# Fitting a minibinder to an aromatic patch on a putative aminopeptidase

A protein surface rich in tryptophan, phenylalanine and tyrosine poses an awkward chemical problem. Its rings offer plenty of greasy area to bury, but they are rigid, and the charged groups between them still need water or a partner. The target here, a putative aminopeptidase from Chloroflexota, presented such a site, built mostly from helices.

Target sequence: MHEIAHQWWYSLVGNDSALEPWLDEALATYSERIFYENNYPANISWWWQFRVNYFDPTGYVDTNIYNGGSFRLYTNAVYFQGALFLDELRERMGYGNFSKFLKEYATRYAYGYATAYDFFNLQREIVDVNISDLFNTYFLSEY

Starting minibinder, 71 residues long: MEKIYNKDERIKAILEEYPDVTEEVLREQGMTREEFIEFLRSVIKDLGIDEEDLKNYVKSMRKYLEEQRKR

Structure prediction before any mutation:
Amino acid sequence: MHEIAHQWWYSLVGNDSALEPWLDEALATYSERIFYENNYPANISWWWQFRVNYFDPTGYVDTNIYNGGSFRLYTNAVYFQGALFLDELRERMGYGNFSKFLKEYATRYAYGYATAYDFFNLQREIVDVNISDLFNTYFLSEY
Amino acid sequence: MEKIYNKDERIKAILEEYPDVTEEVLREQGMTREEFIEFLRSVIKDLGIDEEDLKNYVKSMRKYLEEQRKR
């Protein structure tokens, strides 16, 4: 089930995997959380502990393979901080709006290409909430 | 080399080295052994964890599970 969701995201919306890898890697990582919610709801705390928090992640989600340093620092920033960011974004937007946002993102950019600007422009189109603190915490840039 | 030693064989060996932790994870989380292996595979893929890191990772689950039982 996890691998099917990962392949679905990777196959559906393209991104620049060298310059903006978080657009697929953070979504793929966070999709595992969503599958745990739907299939193993009693295991969500265990998933967070051992998939993300065990590694005590740091760094900025929009770093890339050229600026990430070591592979471990890169995955901490892009994958694990990315998952934490998406969880906070979902709470800010509300679960219904976040679901609507992901459906619209997948539909609008199906078989095409999306940038970080495309992601956040659509996010604001769905619901305009203040996420300035999330940019400060998780991102090098403001989108 | 790439056809003989896959990540699943390494994971299975470590789970057999720590059978008490493995059995408790499967029971407490309601997972099959295959689901637990798939979870560990995804973590290894993202982090490039070596064998020693994976052993420590599996061992750390013991303390977490003990704390969950006390609630």

All the structures and binding outcomes here were computed, not measured. At each step, a script mutated the best design so far, called the template, and the variant was compared with it.

## Helices 3 and 4 of the binder

The first step combined D46F in helix 3 with D53Q and Y64Q in helix 4, and the variant ranked worse. It removed two negative charges, added one aromatic ring and took another away. Neither it nor the starting design could be placed reliably on the target, so no contact explained the drop.

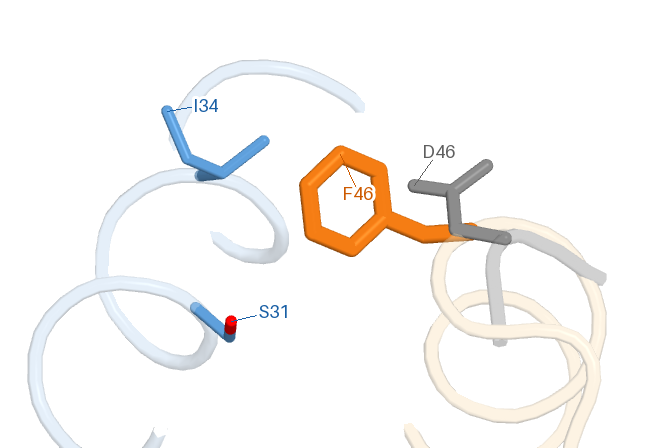
D46F near target Ser31 and Ile34, with the old binder laid onto the new pose; in close-ups the old side chain is gray, the new one orange and target residues blue. In every panel, a dashed line is a polar contact in that particular model; the description keeps to bonds found in a majority of the models.

With M61R, in helix 4, computed binding went down. A flexible hydrophobic side chain had become a charged one, which would be costly to bury, but the binder's placement remained too uncertain to confirm that reading.

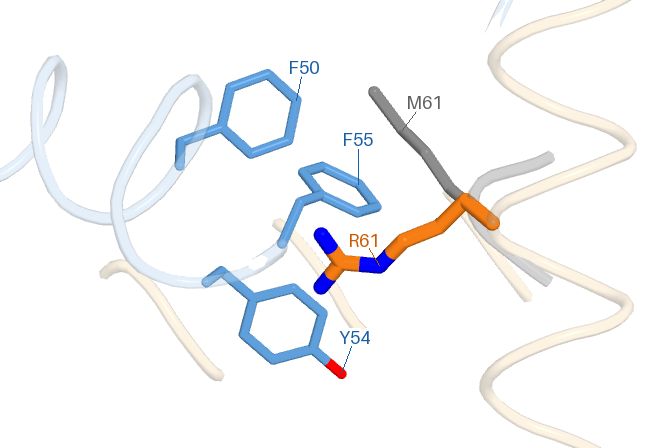
M61R near target Phe50, Tyr54 and Phe55, with the old binder laid onto the new pose.

Next came K45Y in helix 3 with M61F and Y64W in helix 4, a set predicted to be deleterious. Although aromatic rings often pack well together, extra ring area produced no convincing binding mode here.

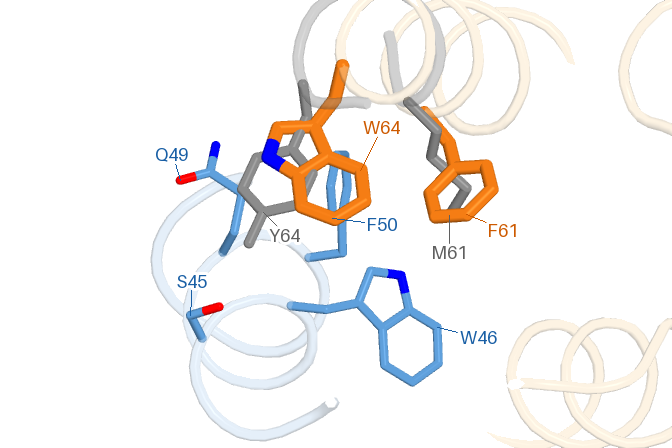
Y64W and M61F with target Ser45, Trp46, Gln49 and Phe50.

M31W, in the loop before helix 3, was tried with Y57V and M61Y in helix 4 and came out behind in the prediction. Two pliable methionines became rigid rings while a tyrosine shrank to valine. The complex stayed uncertain, and the three effects could not be separated.

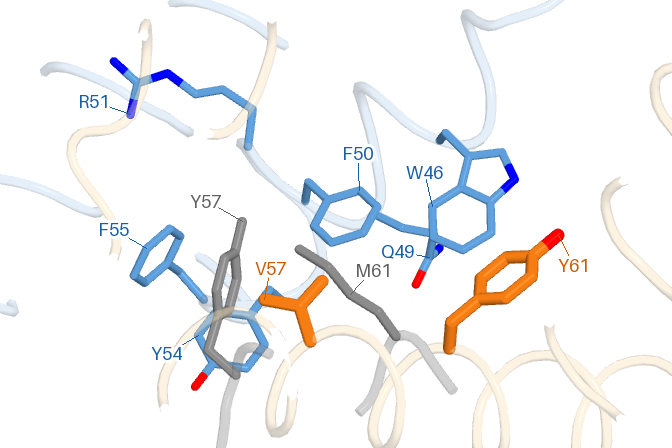
Y57V and M61Y with target Trp46, Gln49, Phe50, Arg51, Tyr54 and Phe55.

E35P, in helix 3, was predicted to be neutral. Proline usually strains a helix but is better tolerated near its beginning, as may have happened here. There was still no dependable model of the interface, and Glu35 stayed.

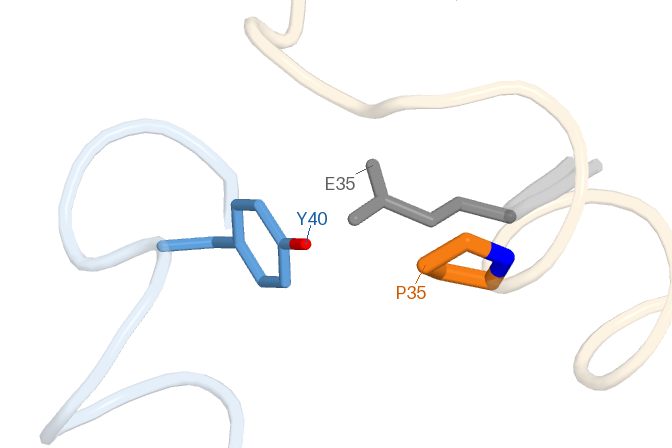
E35P beside target Tyr40.

F39R, one turn along, ranked worse. It traded a hydrophobic ring for a positive charge, perhaps giving up useful packing, though no trustworthy contacts were available to show it. The starting design remained the template.

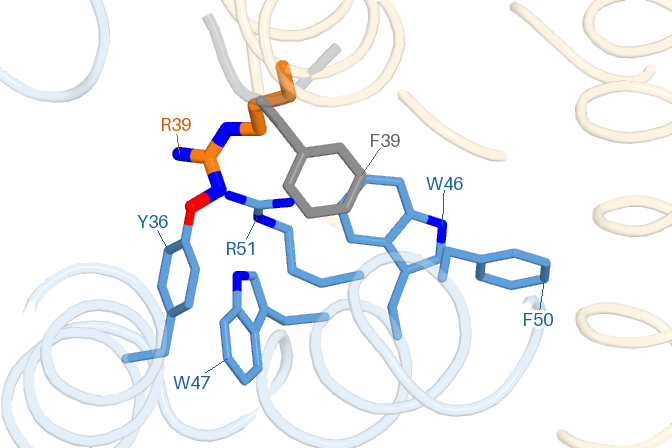
F39R with target Tyr36, Trp46, Trp47, Phe50 and Arg51.

## Helix 3 and its flanking loops

G48R, in the loop after helix 3, was predicted to be beneficial and became the template. The binder now had a well-defined position, with Arg48 lying against target Phe71. Arginine's long chain and flat guanidinium group suit an aromatic surface, and replacing glycine may also have stiffened the loop.

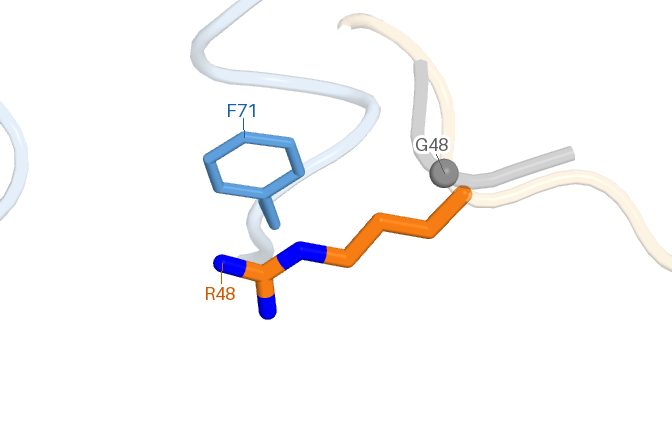
G48R beside target Phe71.

The next step joined the loop mutation M31K to F39V and S42W in helix 3, and computed binding fell sharply. In the template, Met31 had rested on target Trp46, Phe39 had nestled against target Trp46, Phe50 and Arg51, and Ser42 had only grazed that arginine. The variant lost its defined placement. Stripping hydrophobic cover from Trp46 was a plausible cause, but the bulky new tryptophan could also have interfered.

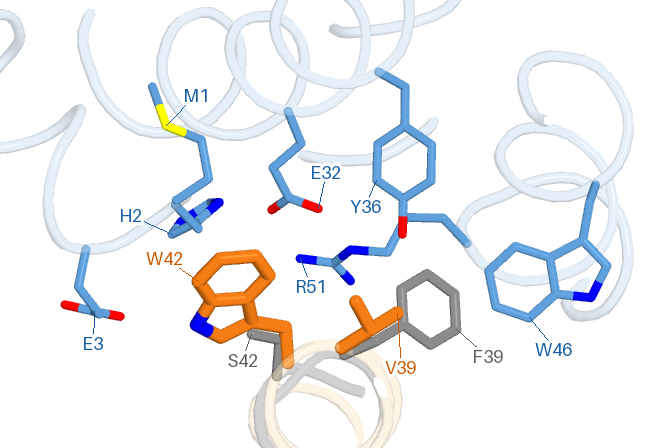
F39V and S42W, laid onto the earlier design's pose, with target Met1, His2, Glu3, Glu32, Tyr36, Trp46 and Arg51.

L47F, at the end of helix 3, came out ahead in the prediction and was carried forward. Leucine had touched target Phe55, Arg72, Thr75 and Phe80 and made a backbone hydrogen bond to Arg72. In this model, phenylalanine kept only Phe55 and Phe80. The contacts alone did not explain the gain, although a ring may have fitted those target rings better than a branched side chain did.

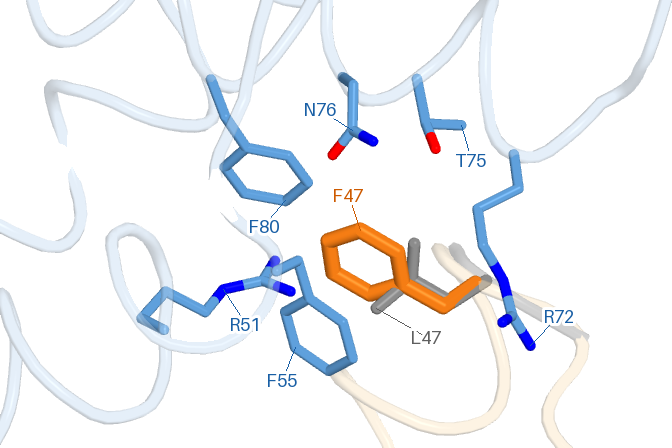
L47F with target Arg51, Phe55, Arg72, Thr75, Asn76 and Phe80.

## Around target Trp46 and Phe50

The helix 4 variant M61T was predicted to bind far more weakly. Met61 had lain against target Trp46 and Phe50, and with threonine the binder had no reliable position. Short, polar and branched near the backbone, threonine probably could not fill the same space, and it is also less suited to a helix.

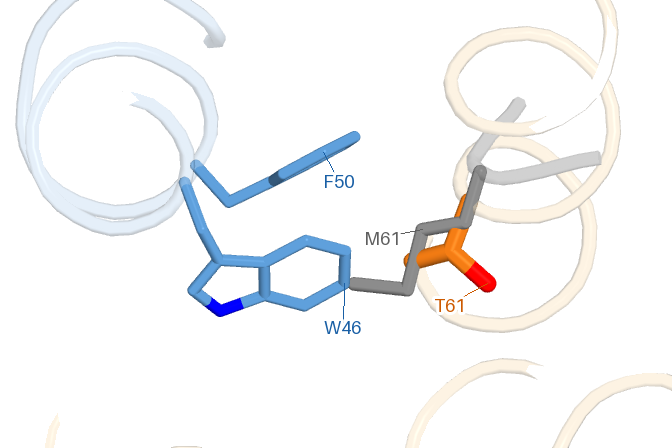
M61T with target Trp46 and Phe50.

Q29L in helix 2, S42K in helix 3 and N56D in helix 4 arrived together, and computed binding rose sharply. All three entered the template. Leu29 retained glutamine's backbone hydrogen bond to target Asn43 and its contact with target Trp46, and added packing against Asn43. Where Ser42 had brushed target Arg51, the longer, positive Lys42 formed a salt bridge with target Glu32. Asp56 made no lasting contact, giving up asparagine's faint touch on target Tyr54.

Elsewhere, binder Met31 gained contact with target Tyr40, and binder Ser60 with target Phe50. Both the greasier residue beside Trp46 and the new charge pair made chemical sense, but no mutation was tested alone, so the credit belonged to the set.

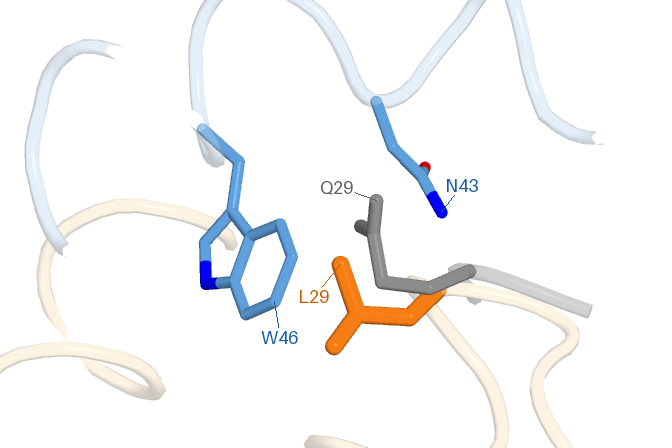
Q29L near target Asn43 and Trp46, with the old binder laid onto the new pose.

M61T was then tried on this new template and again ranked far worse. Methionine had still bridged target Trp46 and Phe50, and threonine again left the complex poorly defined. The gains elsewhere apparently could not make up for that packing.

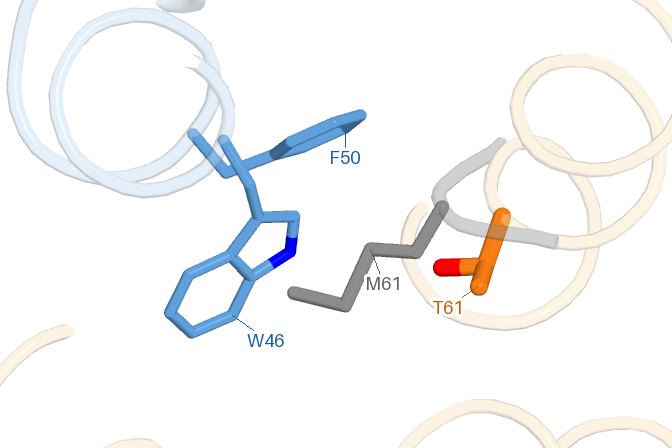
M61T, laid onto the earlier design's pose, with target Trp46 and Phe50.

## Helices 1 and 4 of the binder

K3S, in helix 1, left computed binding about the same and was not kept. Neither lysine nor serine made a persistent contact with the target, so the lost charge presumably mattered little.

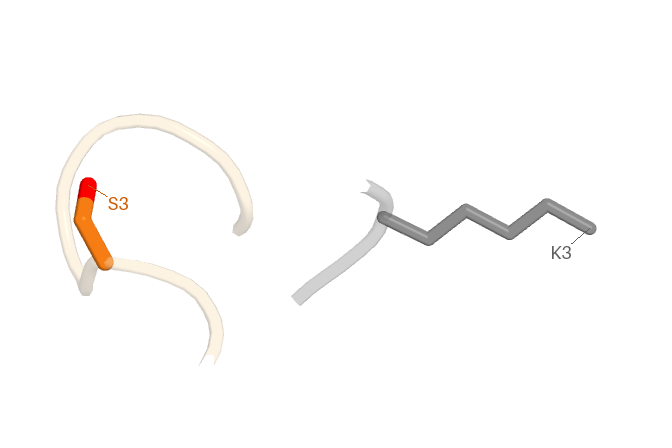
K3S, with the old binder laid onto the new pose and no target residue near enough to draw.

Y64H, in helix 4, was predicted to be strongly deleterious. Tyrosine had spread across target Ser45, Trp46, Gln49 and Phe50, whereas histidine reached only Gln49 and Phe50. The contacts of binder Met31 with target Tyr40 and binder Ser60 with target Phe50 vanished too. The smaller, more polar ring seemed to cover too little of the patch, perhaps shifting how the whole binder sat.

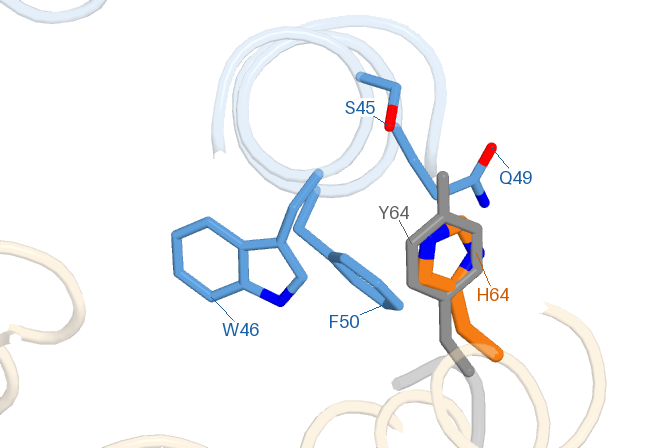
Y64H with target Ser45, Trp46, Gln49 and Phe50.

Back in helix 1, I4F ranked level with the template, which stayed unchanged. Neither isoleucine nor phenylalanine engaged the target steadily. Binder Lys42 picked up a contact with target His2, without evident benefit.

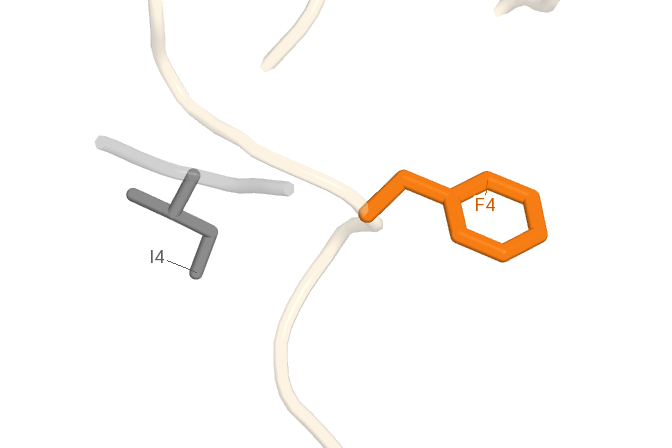
I4F, with the old binder laid onto the new pose and no target residue near enough to draw.

S60E, in helix 4, was predicted to be neutral and was not adopted. Glutamate leaned on target Phe50 as serine had, possibly using its methylene groups while its charge stayed in water. A salt bridge also appeared between binder Arg41 and target Glu3, with no net gain.

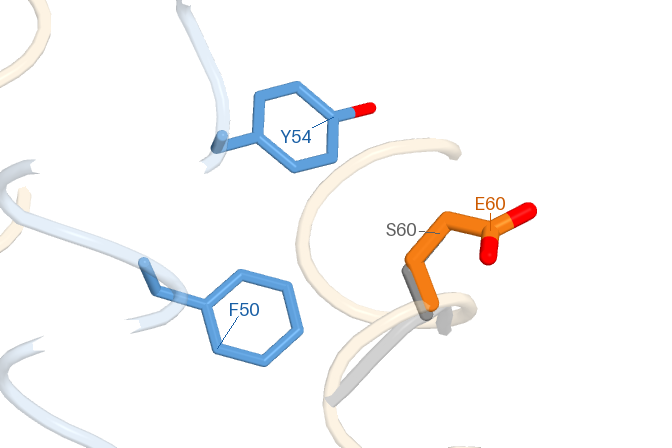
S60E with target Phe50 and Tyr54.

## The binder residues surrounding target Trp46

Y5L in helix 1, the loop mutation M31N and S60W in helix 4 together came out far behind in the prediction. Tyr5 had made no stable target contact, but Met31 had lain among target Tyr36, Tyr40 and Trp46, and Ser60 against target Phe50. The variant could not be positioned with confidence. A short, polar asparagine may have served those rings poorly, though crowding by tryptophan or an effect of Y5L on the fold was also possible.

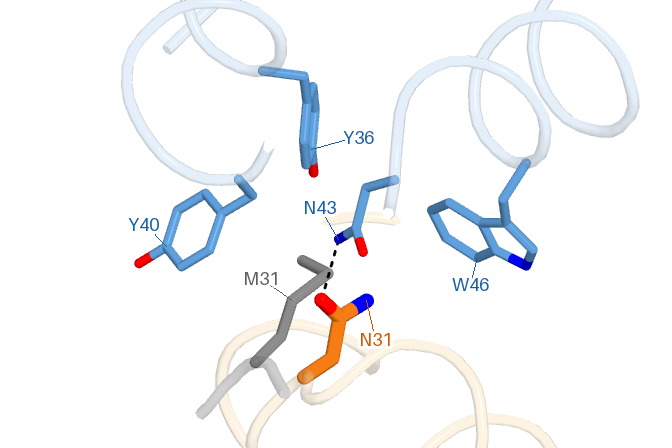
M31N with target Tyr36, Tyr40, Asn43 and Trp46.

With L65E, in helix 4, the design was predicted to bind much more weakly. Leucine had pressed against target Trp46, and glutamate left no clear binding mode. The likely reason was that a carboxylate replaced hydrophobic packing and would have had to shed water beside the indole ring.

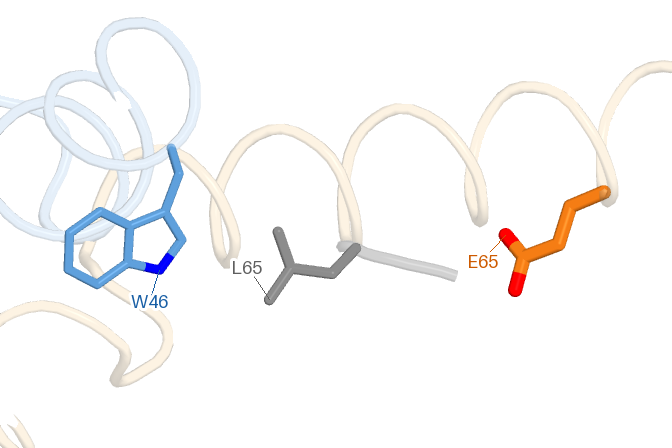
L65E, laid onto the earlier design's pose, beside target Trp46.

## The whole interface

The best design carried Q29L, S42K, L47F, G48R and N56D. It ranked far better than the start and had a confidently predicted interface.

Final sequence: MEKIYNKDERIKAILEEYPDVTEEVLRELGMTREEFIEFLRKVIKDFRIDEEDLKDYVKSMRKYLEEQRKR

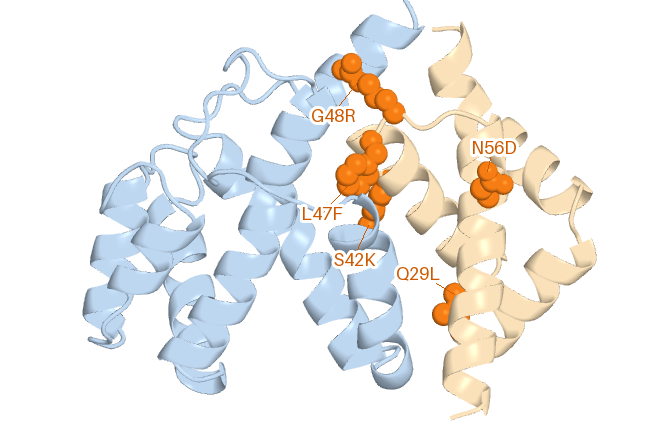
The final complex, with the target pale blue, the binder pale orange and side chains that differ from the start as orange spheres.

The predictions favored hydrophobic cover over target Trp46 and Phe50, supplied by binder Leu29, Met31, Phe39, Tyr57, Met61, Tyr64 and Leu65. Single mutations made the clearest case in helix 4: a long, flexible nonpolar side chain at 61, tyrosine over histidine at 64, and leucine over an acid at 65. Support for methionine at 31 and phenylalanine at 39 was less direct, coming from combined mutations or uncertain complexes.

At the patch formed by target Phe55, Phe71 and Phe80, the predictions preferred phenylalanine at binder position 47 and arginine at 48. In the final model, Phe47 also touched target Arg72 and made the backbone hydrogen bond seen earlier with leucine. Salt bridges from binder Lys42 to target Glu32 and binder Asp46 to target Arg51 accompanied this packing, though neither was tested alone.

Single changes at binder positions 3, 4 and 60 made little difference, and combinations that added aromatic bulk ranked worse. Above all, the predictions favored keeping well-fitted nonpolar side chains against target Trp46 and avoiding smaller polar or charged replacements there.